Scientist: The target is a DUF2057 domain-containing protein from Ferrimonas: MKARYWPLMALFCPLAMAGELHLPEGFYATAVNGQAVSPHQNRLNLGSGRQVVTLRYANPYLFHKEFHEVLVSAPLYLVFDASNQHYRISATLPTELEAARRFARDPEFSLTSQQQPIPYQTYRYNQAVNALLSR

The starting antibody Fv, numbered sequentially along each chain, is: VH: EVQLVESGGGLVQPGRSLRLSCTASGFTGIPIGEDWVRQAPGKGLEWVAEITHKHFGGHTEYAESVKGRFTISRDDSKSIVYLQMNSLRTEDTALYYCTREEFDVRERYRFAGFDVWGKGTTVTVSS VL: DIQMTQSPSSVSASVGDRVTITCRASQSIEKRLNWYQQKPGKAPKLLIYKGSTLHSGVPSRFSGSGSGTDFTLTISSLQPEDFASYFCQQIYSHPFTFGGGTKVEME

All structures and binding effects here are computed predictions rather than measurements.

Do heavy-chain His55Phe, Arg108Glu and Phe111Ile together make this binder stickier to the target?

Colleague: No, it is predicted to be far less sticky, so the starting design remains our reference, the best so far. There, His55 makes backbone hydrogen bonds to target Tyr28 and Arg56, Arg108 rests against target Tyr61, and Phe111 against target His40. The variant has no reliable pose, and no single edit can be blamed.

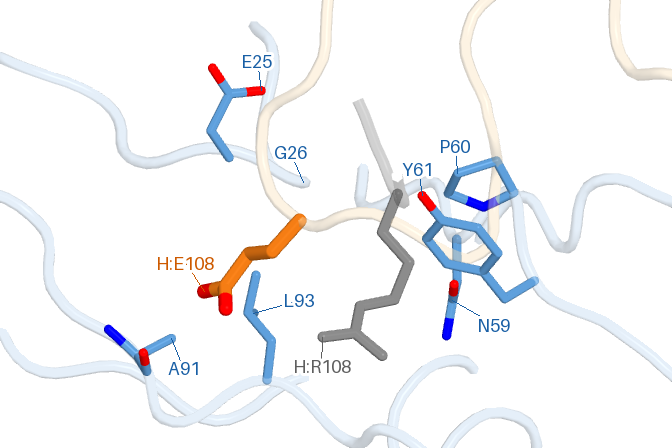
Heavy-chain Arg108Glu is laid onto the earlier pose near target Asn59, Pro60 and Tyr61, with the old side chain gray, the new one orange and target residues blue. Only one of the repeated predictions is pictured each time, with dashes for its possible hydrogen bonds; some don't hold up in repeat predictions, and the text doesn't count them.

Scientist: Does heavy-chain Phe111Tyr leave binding intact?

Colleague: No, it severely impairs predicted binding. The phenylalanine, in CDR-H3, lies against target His40, and with tyrosine the complex cannot be placed confidently. Only a hydroxyl is added, which suggests that this spot lacks either the room or a partner for a polar group.

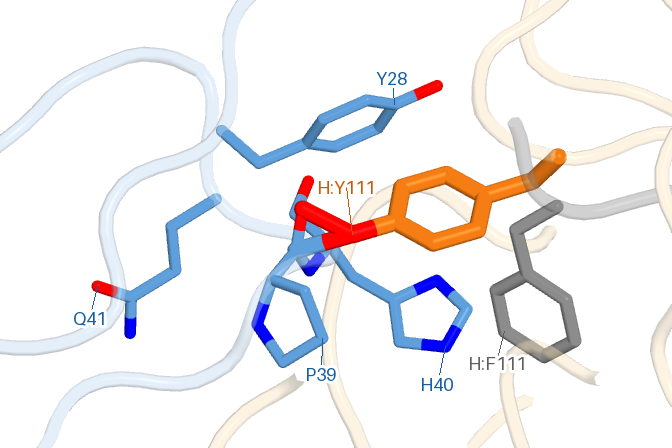
Heavy-chain Phe111Tyr is shown with target Tyr28, Pro39 and His40.

Scientist: How does heavy-chain Glu101Tyr change affinity for the target?

Colleague: It is expected to lower it sharply. Glu101, also in CDR-H3, hydrogen-bonds to target His40. A carboxylate is a good partner for a histidine NH, and a bulky phenol probably cannot reproduce that geometry, though there is no dependable pose to confirm it.

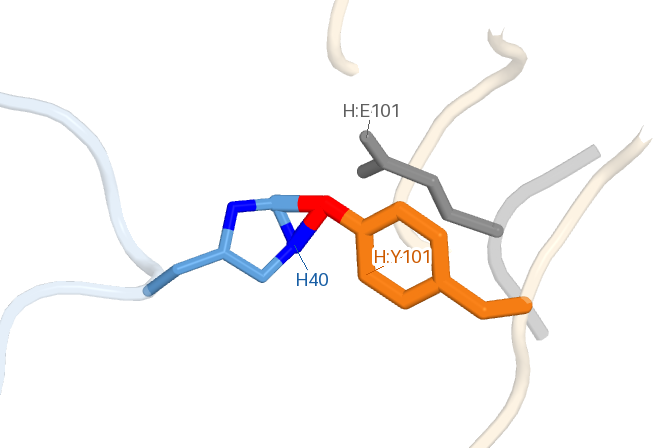
Heavy-chain Glu101Tyr appears beside target His40.

Scientist: Is heavy-chain Glu101Tyr with Val105Leu and Arg110His affinity-enhancing, affinity-reducing or neutral?

Colleague: Strongly affinity-reducing, as modelled. In the reference, Val105 touches target Pro60 and His68, while Arg110 bonds to the backbone of target Phe27 and leans on Tyr28. The new contacts are uncertain. Glu101Tyr is already damaging alone, so this step says little about its companions.

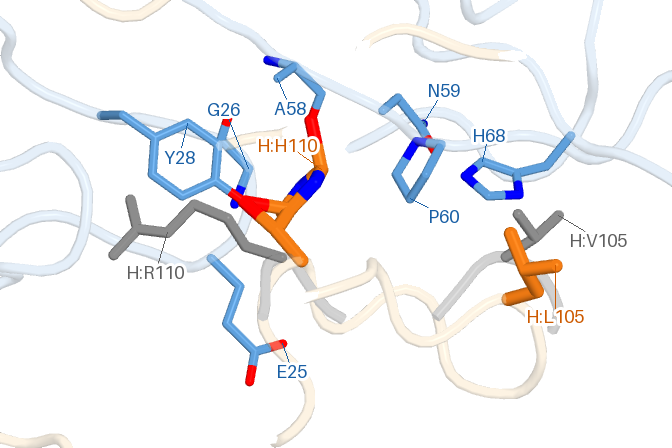
Heavy-chain Arg110His and Val105Leu are shown with target Tyr28, Pro60 and His68.

Scientist: Does light-chain Arg32Thr make the binder stickier?

Colleague: No, less sticky in the prediction. Arg32 reaches from CDR-L1 to hydrogen-bond with the backbone of target His40 and lie against Asn42. Threonine keeps no stable contact, probably because it is too short. Heavy-chain His55 picks up target Val72, but that does not make up the loss.

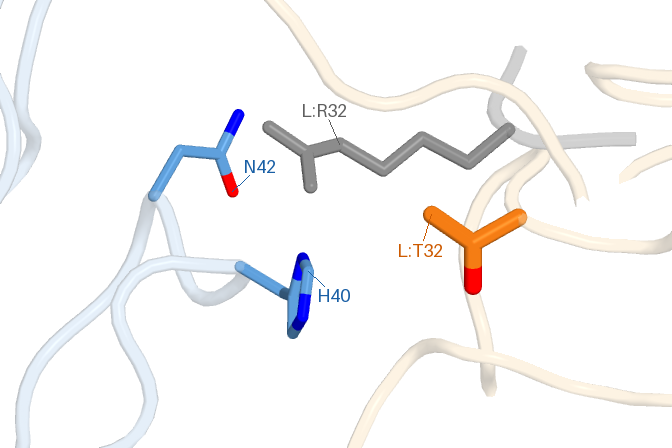
Light-chain Arg32Thr appears with target His40 and Asn42.

Scientist: Do heavy-chain Ile32Leu, Asp104Tyr and Arg108Lys leave binding intact?

Colleague: No, computed binding is badly impaired. Ile32 only grazes target His40, Asp104 only grazes target Pro60, and Arg108 sits against target Tyr61. Two of these edits look conservative, but without a trustworthy pose, the contacts cannot tell us which change matters.

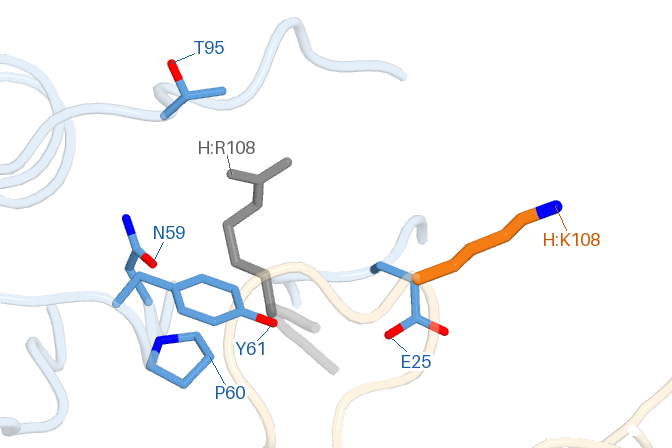
Heavy-chain Arg108Lys is overlaid on the earlier pose near target Asn59, Tyr61 and Thr95.

Scientist: How does heavy-chain His59Tyr change affinity?

Colleague: It is predicted to raise it, and this variant becomes the reference. The histidine in CDR-H2 touches target Val37 and Ser38. Tyrosine keeps those contacts and extends to Ala36 and Pro39, so the larger ring plausibly helps by covering more of that target loop.

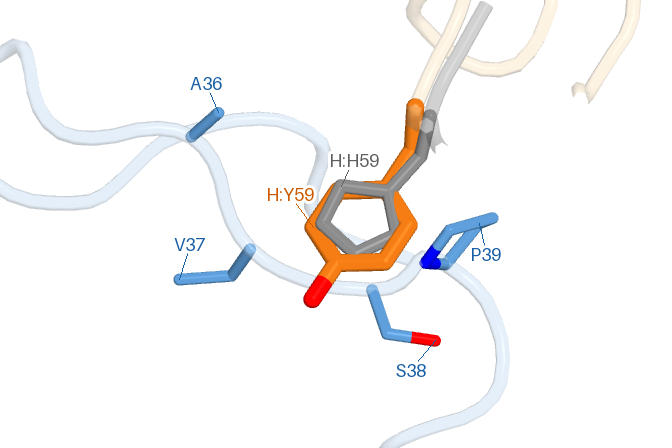
Heavy-chain His59Tyr is shown along target Ala36, Val37, Ser38 and Pro39.

Scientist: How would you classify heavy-chain Thr52Asp, Phe56Tyr and Phe103Tyr together?

Colleague: As strongly affinity-reducing in the prediction. Asp52 still meets target Pro39, and Tyr56 still meets target Tyr28, Pro39 and Ala58. Tyr103 keeps target Pro60 and Val70 but loses Ala58, while heavy-chain Arg108 gains target Thr95. Each edit adds polarity against a largely nonpolar surface, so the cost may lie in shedding water without gaining hydrogen bonds, though their shares cannot be separated.

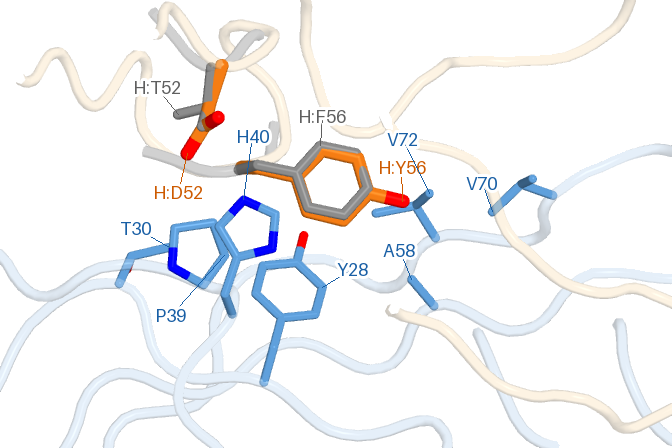
Heavy-chain Phe56Tyr and Thr52Asp appear with target Tyr28, Pro39 and Ala58.

Scientist: Do heavy-chain Phe56Tyr, Arg106Glu and Phe111Tyr make it stickier?

Colleague: No, it is modelled as far less sticky, with no settled pose. In the reference, Phe56 sits against target Tyr28, Pro39 and Ala58, Phe111 meets target His40, and Arg106 has no lasting contact. Phe111Tyr could be enough to explain the drop, given its effect alone.

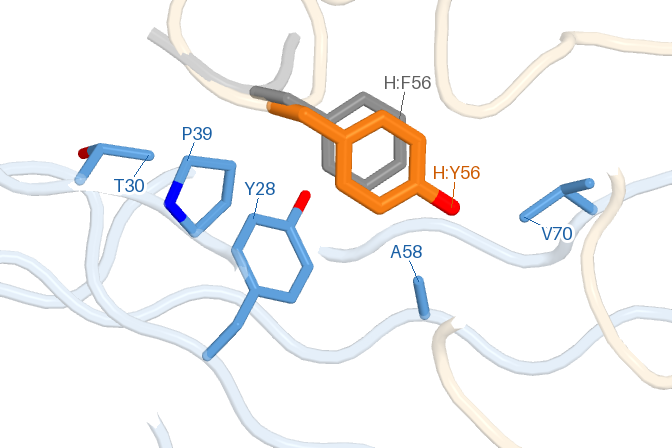
Heavy-chain Phe56Tyr is shown among target Tyr28, Pro39, Ala58 and Val70.

Scientist: Does binding stay intact with heavy-chain Gly57His and Tyr59Lys plus light-chain Arg32Ala?

Colleague: No, predicted binding falls steeply. This step removes the tyrosine covering target Ala36 through Pro39, adds bulk where Gly57 skims target Thr30, and shortens an arginine that now only brushes target His40 and Asn42. Any of these could contribute, and the variant's placement is too uncertain to decide.

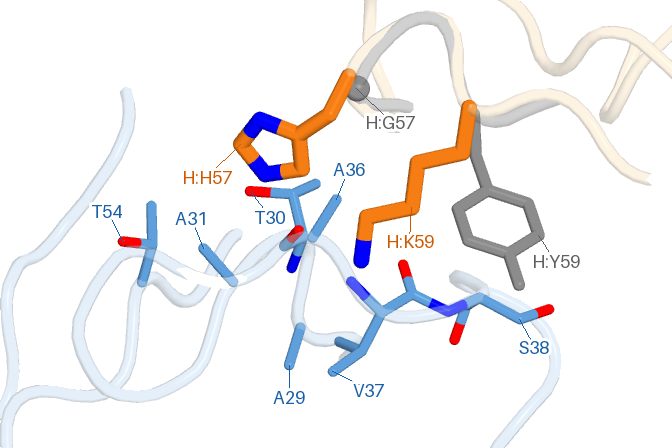
Heavy-chain Tyr59Lys and Gly57His are laid onto the earlier pose near target Thr30, Ala36, Val37 and Ser38.

Scientist: How does heavy-chain Gly57Phe alone change affinity?

Colleague: It is expected to lower it greatly. The new ring lies against target Thr30 and Arg56. Elsewhere, heavy-chain Ile30, Phe103 and Arg110 gain contacts with target Val70, Tyr28 and Glu25, respectively, but heavy-chain His55 loses its backbone bond to Tyr28. Glycine may allow a CDR-H2 shape that large side chains disturb, whatever contacts they add.

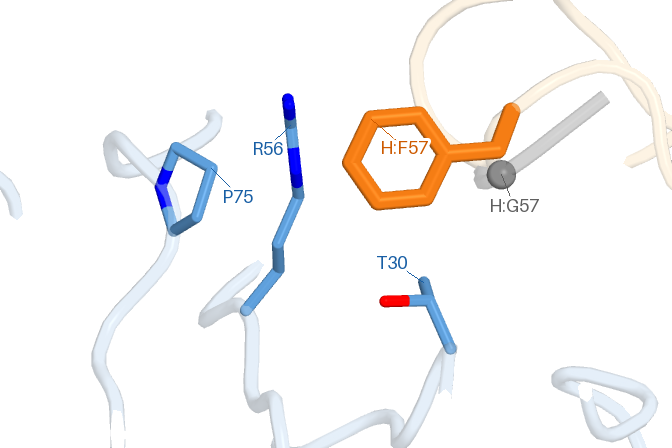
Heavy-chain Gly57Phe appears with target Thr30, Arg56 and Pro75.

Scientist: Is heavy-chain His55Gln affinity-enhancing, affinity-reducing or neutral?

Colleague: Affinity-enhancing, as computed, so it joins Tyr59 in the reference. Glutamine keeps the backbone hydrogen bond to target Tyr28 and gives up the histidine's bonds to target Arg56. A flexible amide might fit CDR-H2 more comfortably than a ring, but the contacts do not explain the gain.

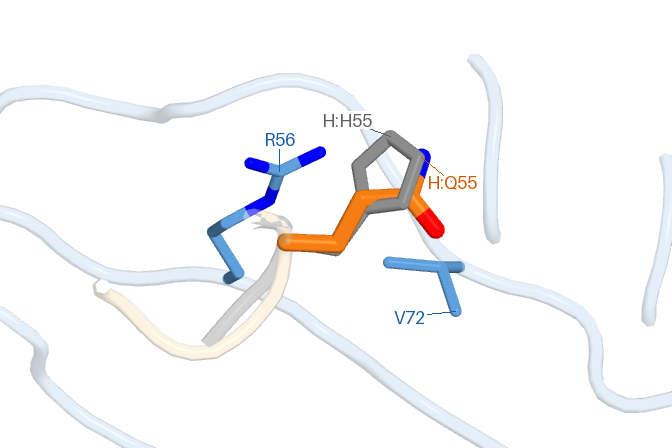
Heavy-chain His55Gln is shown with target Arg56 and Val72.

Scientist: Does light-chain His94Tyr make the binder stickier?

Colleague: No, far less sticky by prediction. His94, in CDR-L3, lightly touches target Ser38 and His40. Tyrosine presses against Ser38 and hydrogen-bonds to it, while heavy-chain Arg110 loses a bond to the backbone of target Pro39. The larger ring may nudge this target loop away from its other partners.

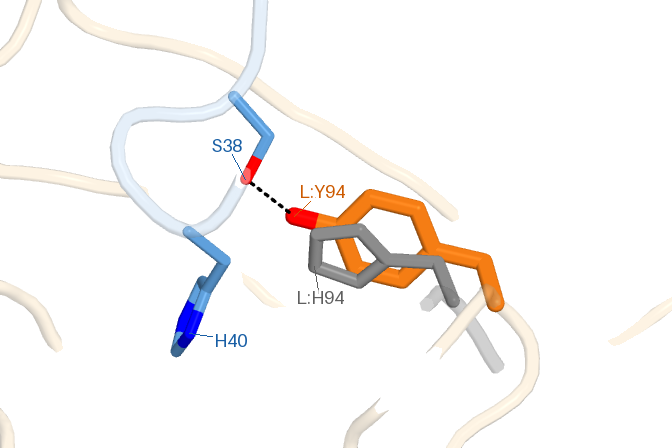
Light-chain His94Tyr appears beside target Ser38 and His40.

Scientist: Does heavy-chain Ile32Lys leave binding intact?

Colleague: No, modelled binding is much weaker. The CDR-H1 isoleucine hardly reaches target His40, whereas lysine lies against both Pro39 and His40, and heavy-chain Arg108 gains a bond to the backbone of target Thr95. Crowding near His40, or a partly buried positive charge, may outweigh the added contact.

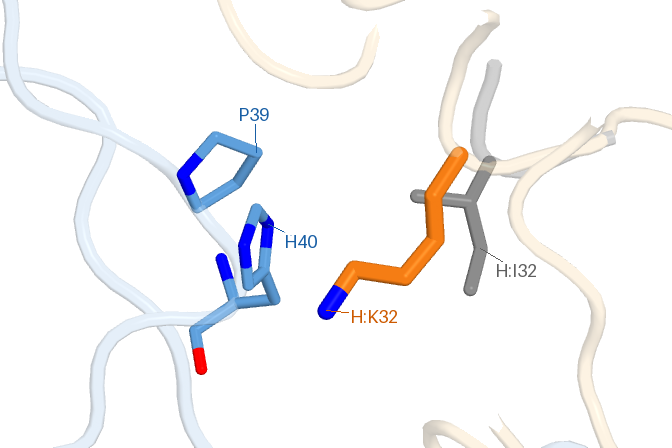
Heavy-chain Ile32Lys is shown with target Pro39 and His40.

Scientist: How do heavy-chain Phe56Met, Tyr109His and Arg110Leu change affinity?

Colleague: They are predicted to raise it, and all three enter the reference. Met56 keeps target Tyr28 and Pro39 but drops Ala58, and His109 touches target Glu25 as tyrosine does. Leu110 gives up arginine's bonds to the backbone of target Phe27 and Pro39, stays against Tyr28, and adds contact with Gly26 and a backbone hydrogen bond to Glu25.

The changes spread. Heavy-chain Glu101 settles against target His40, heavy-chain Arg108 bonds to target Asn59, and light-chain Glu30 bonds to target Asn42. Meanwhile, heavy-chain Glu50 loses its bond to His40, and heavy-chain Tyr59 loses Pro39. The loops may seat better overall, but the credit belongs to the set.

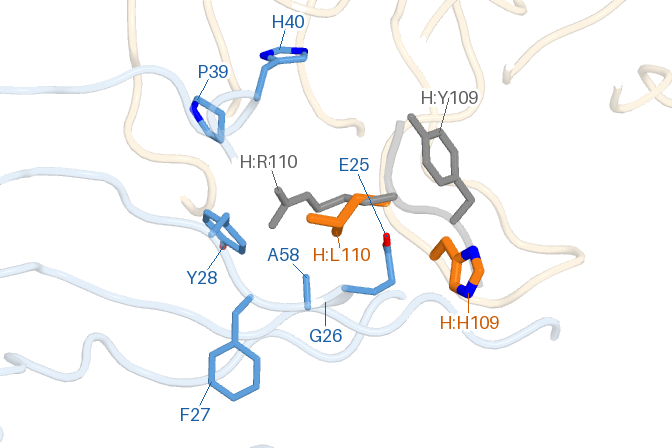
Heavy-chain Arg110Leu and Tyr109His appear with target Glu25, Gly26, Phe27 and Tyr28.

Scientist: How would you classify heavy-chain Thr28Phe with light-chain Ile91Asn and Tyr92Arg?

Colleague: About neutral for predicted affinity, so the reference stands. Phe28 touches target Phe67 as threonine does, and Asn91, like isoleucine, just brushes target His40. Tyr92 skims target His40 and Arg43, whereas Arg92 hydrogen-bonds to target Asn42 but brings its positive charge close to Arg43. Bond and repulsion may offset each other. Heavy-chain Leu110 also gains target Ala58.

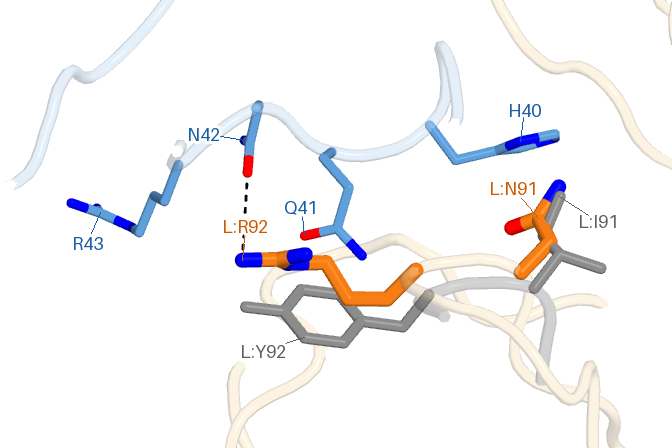
Light-chain Tyr92Arg and Ile91Asn are shown with target His40, Asn42 and Arg43.

Scientist: Does light-chain Ile91Arg make the binder stickier?

Colleague: No, it is computed to be less sticky. Arginine turns a glancing contact with target His40 into a hydrogen bond. Light-chain Lys50 gains a salt bridge to target Glu25, and heavy-chain Leu110 and Phe111 gain target Ala58 and Tyr28, respectively. However, heavy-chain Glu101 no longer nestles against His40, and Leu110 leaves Tyr28. The long, charged side chain may disrupt a better arrangement around the histidine.

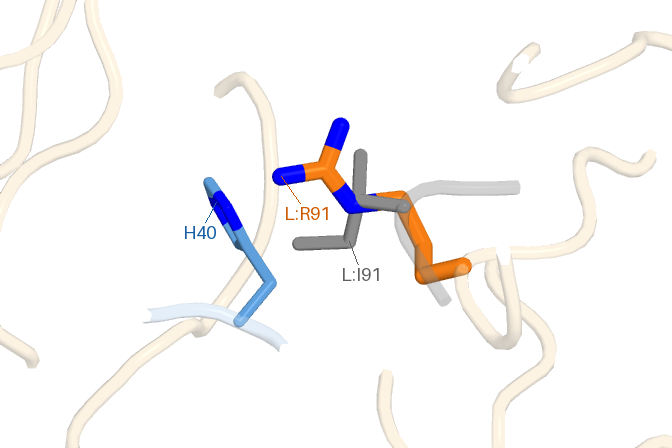
Light-chain Ile91Arg appears beside target His40.

Scientist: Which design is best overall?

Colleague: The one carrying heavy-chain His55Gln, Phe56Met, His59Tyr, Tyr109His and Arg110Leu. Its predicted binding is far better than the starting design's, and its interface is modelled with confidence. Its sequence is: VH: EVQLVESGGGLVQPGRSLRLSCTASGFTGIPIGEDWVRQAPGKGLEWVAEITHKQMGGYTEYAESVKGRFTISRDDSKSIVYLQMNSLRTEDTALYYCTREEFDVRERHLFAGFDVWGKGTTVTVSS VL: DIQMTQSPSSVSASVGDRVTITCRASQSIEKRLNWYQQKPGKAPKLLIYKGSTLHSGVPSRFSGSGSGTDFTLTISSLQPEDFASYFCQQIYSHPFTFGGGTKVEME

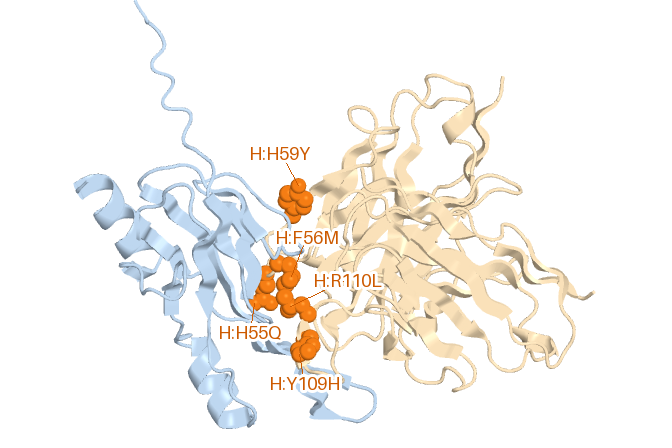
The whole final complex is shown with the target pale blue, the binder pale orange and the side chains that differ from the start as orange spheres.

Scientist: What does this target want from a binder?

Colleague: The predictions favor a close fit around target His40: a carboxylate at heavy-chain 101, phenylalanine at heavy-chain 111, and a long arginine at light-chain 32 reaching the target backbone. Light-chain Phe96 also lines this site, and light-chain Glu30 pairs with target Arg43, though neither is varied here.

On the heavy chain, they favor tyrosine at 59 along target Ala36 to Ser38, glutamine at 55 and glycine at 57. Met56, His109 and Leu110 are favored as a group around target Glu25, Gly26, Tyr28 and Pro39. Heavy-chain Phe103 covers the nonpolar patch of target Ala58, Pro60 and Val70, and heavy-chain Arg108 spans target Asn59, Tyr61 and Thr95, although no step isolates either.

They disfavor larger or newly positive side chains around His40, bulk at heavy-chain 57, and added polarity at heavy-chain 52, 56 and 103 together. Extra contacts often accompany weaker predicted binding here, so judge each new one by what it displaces.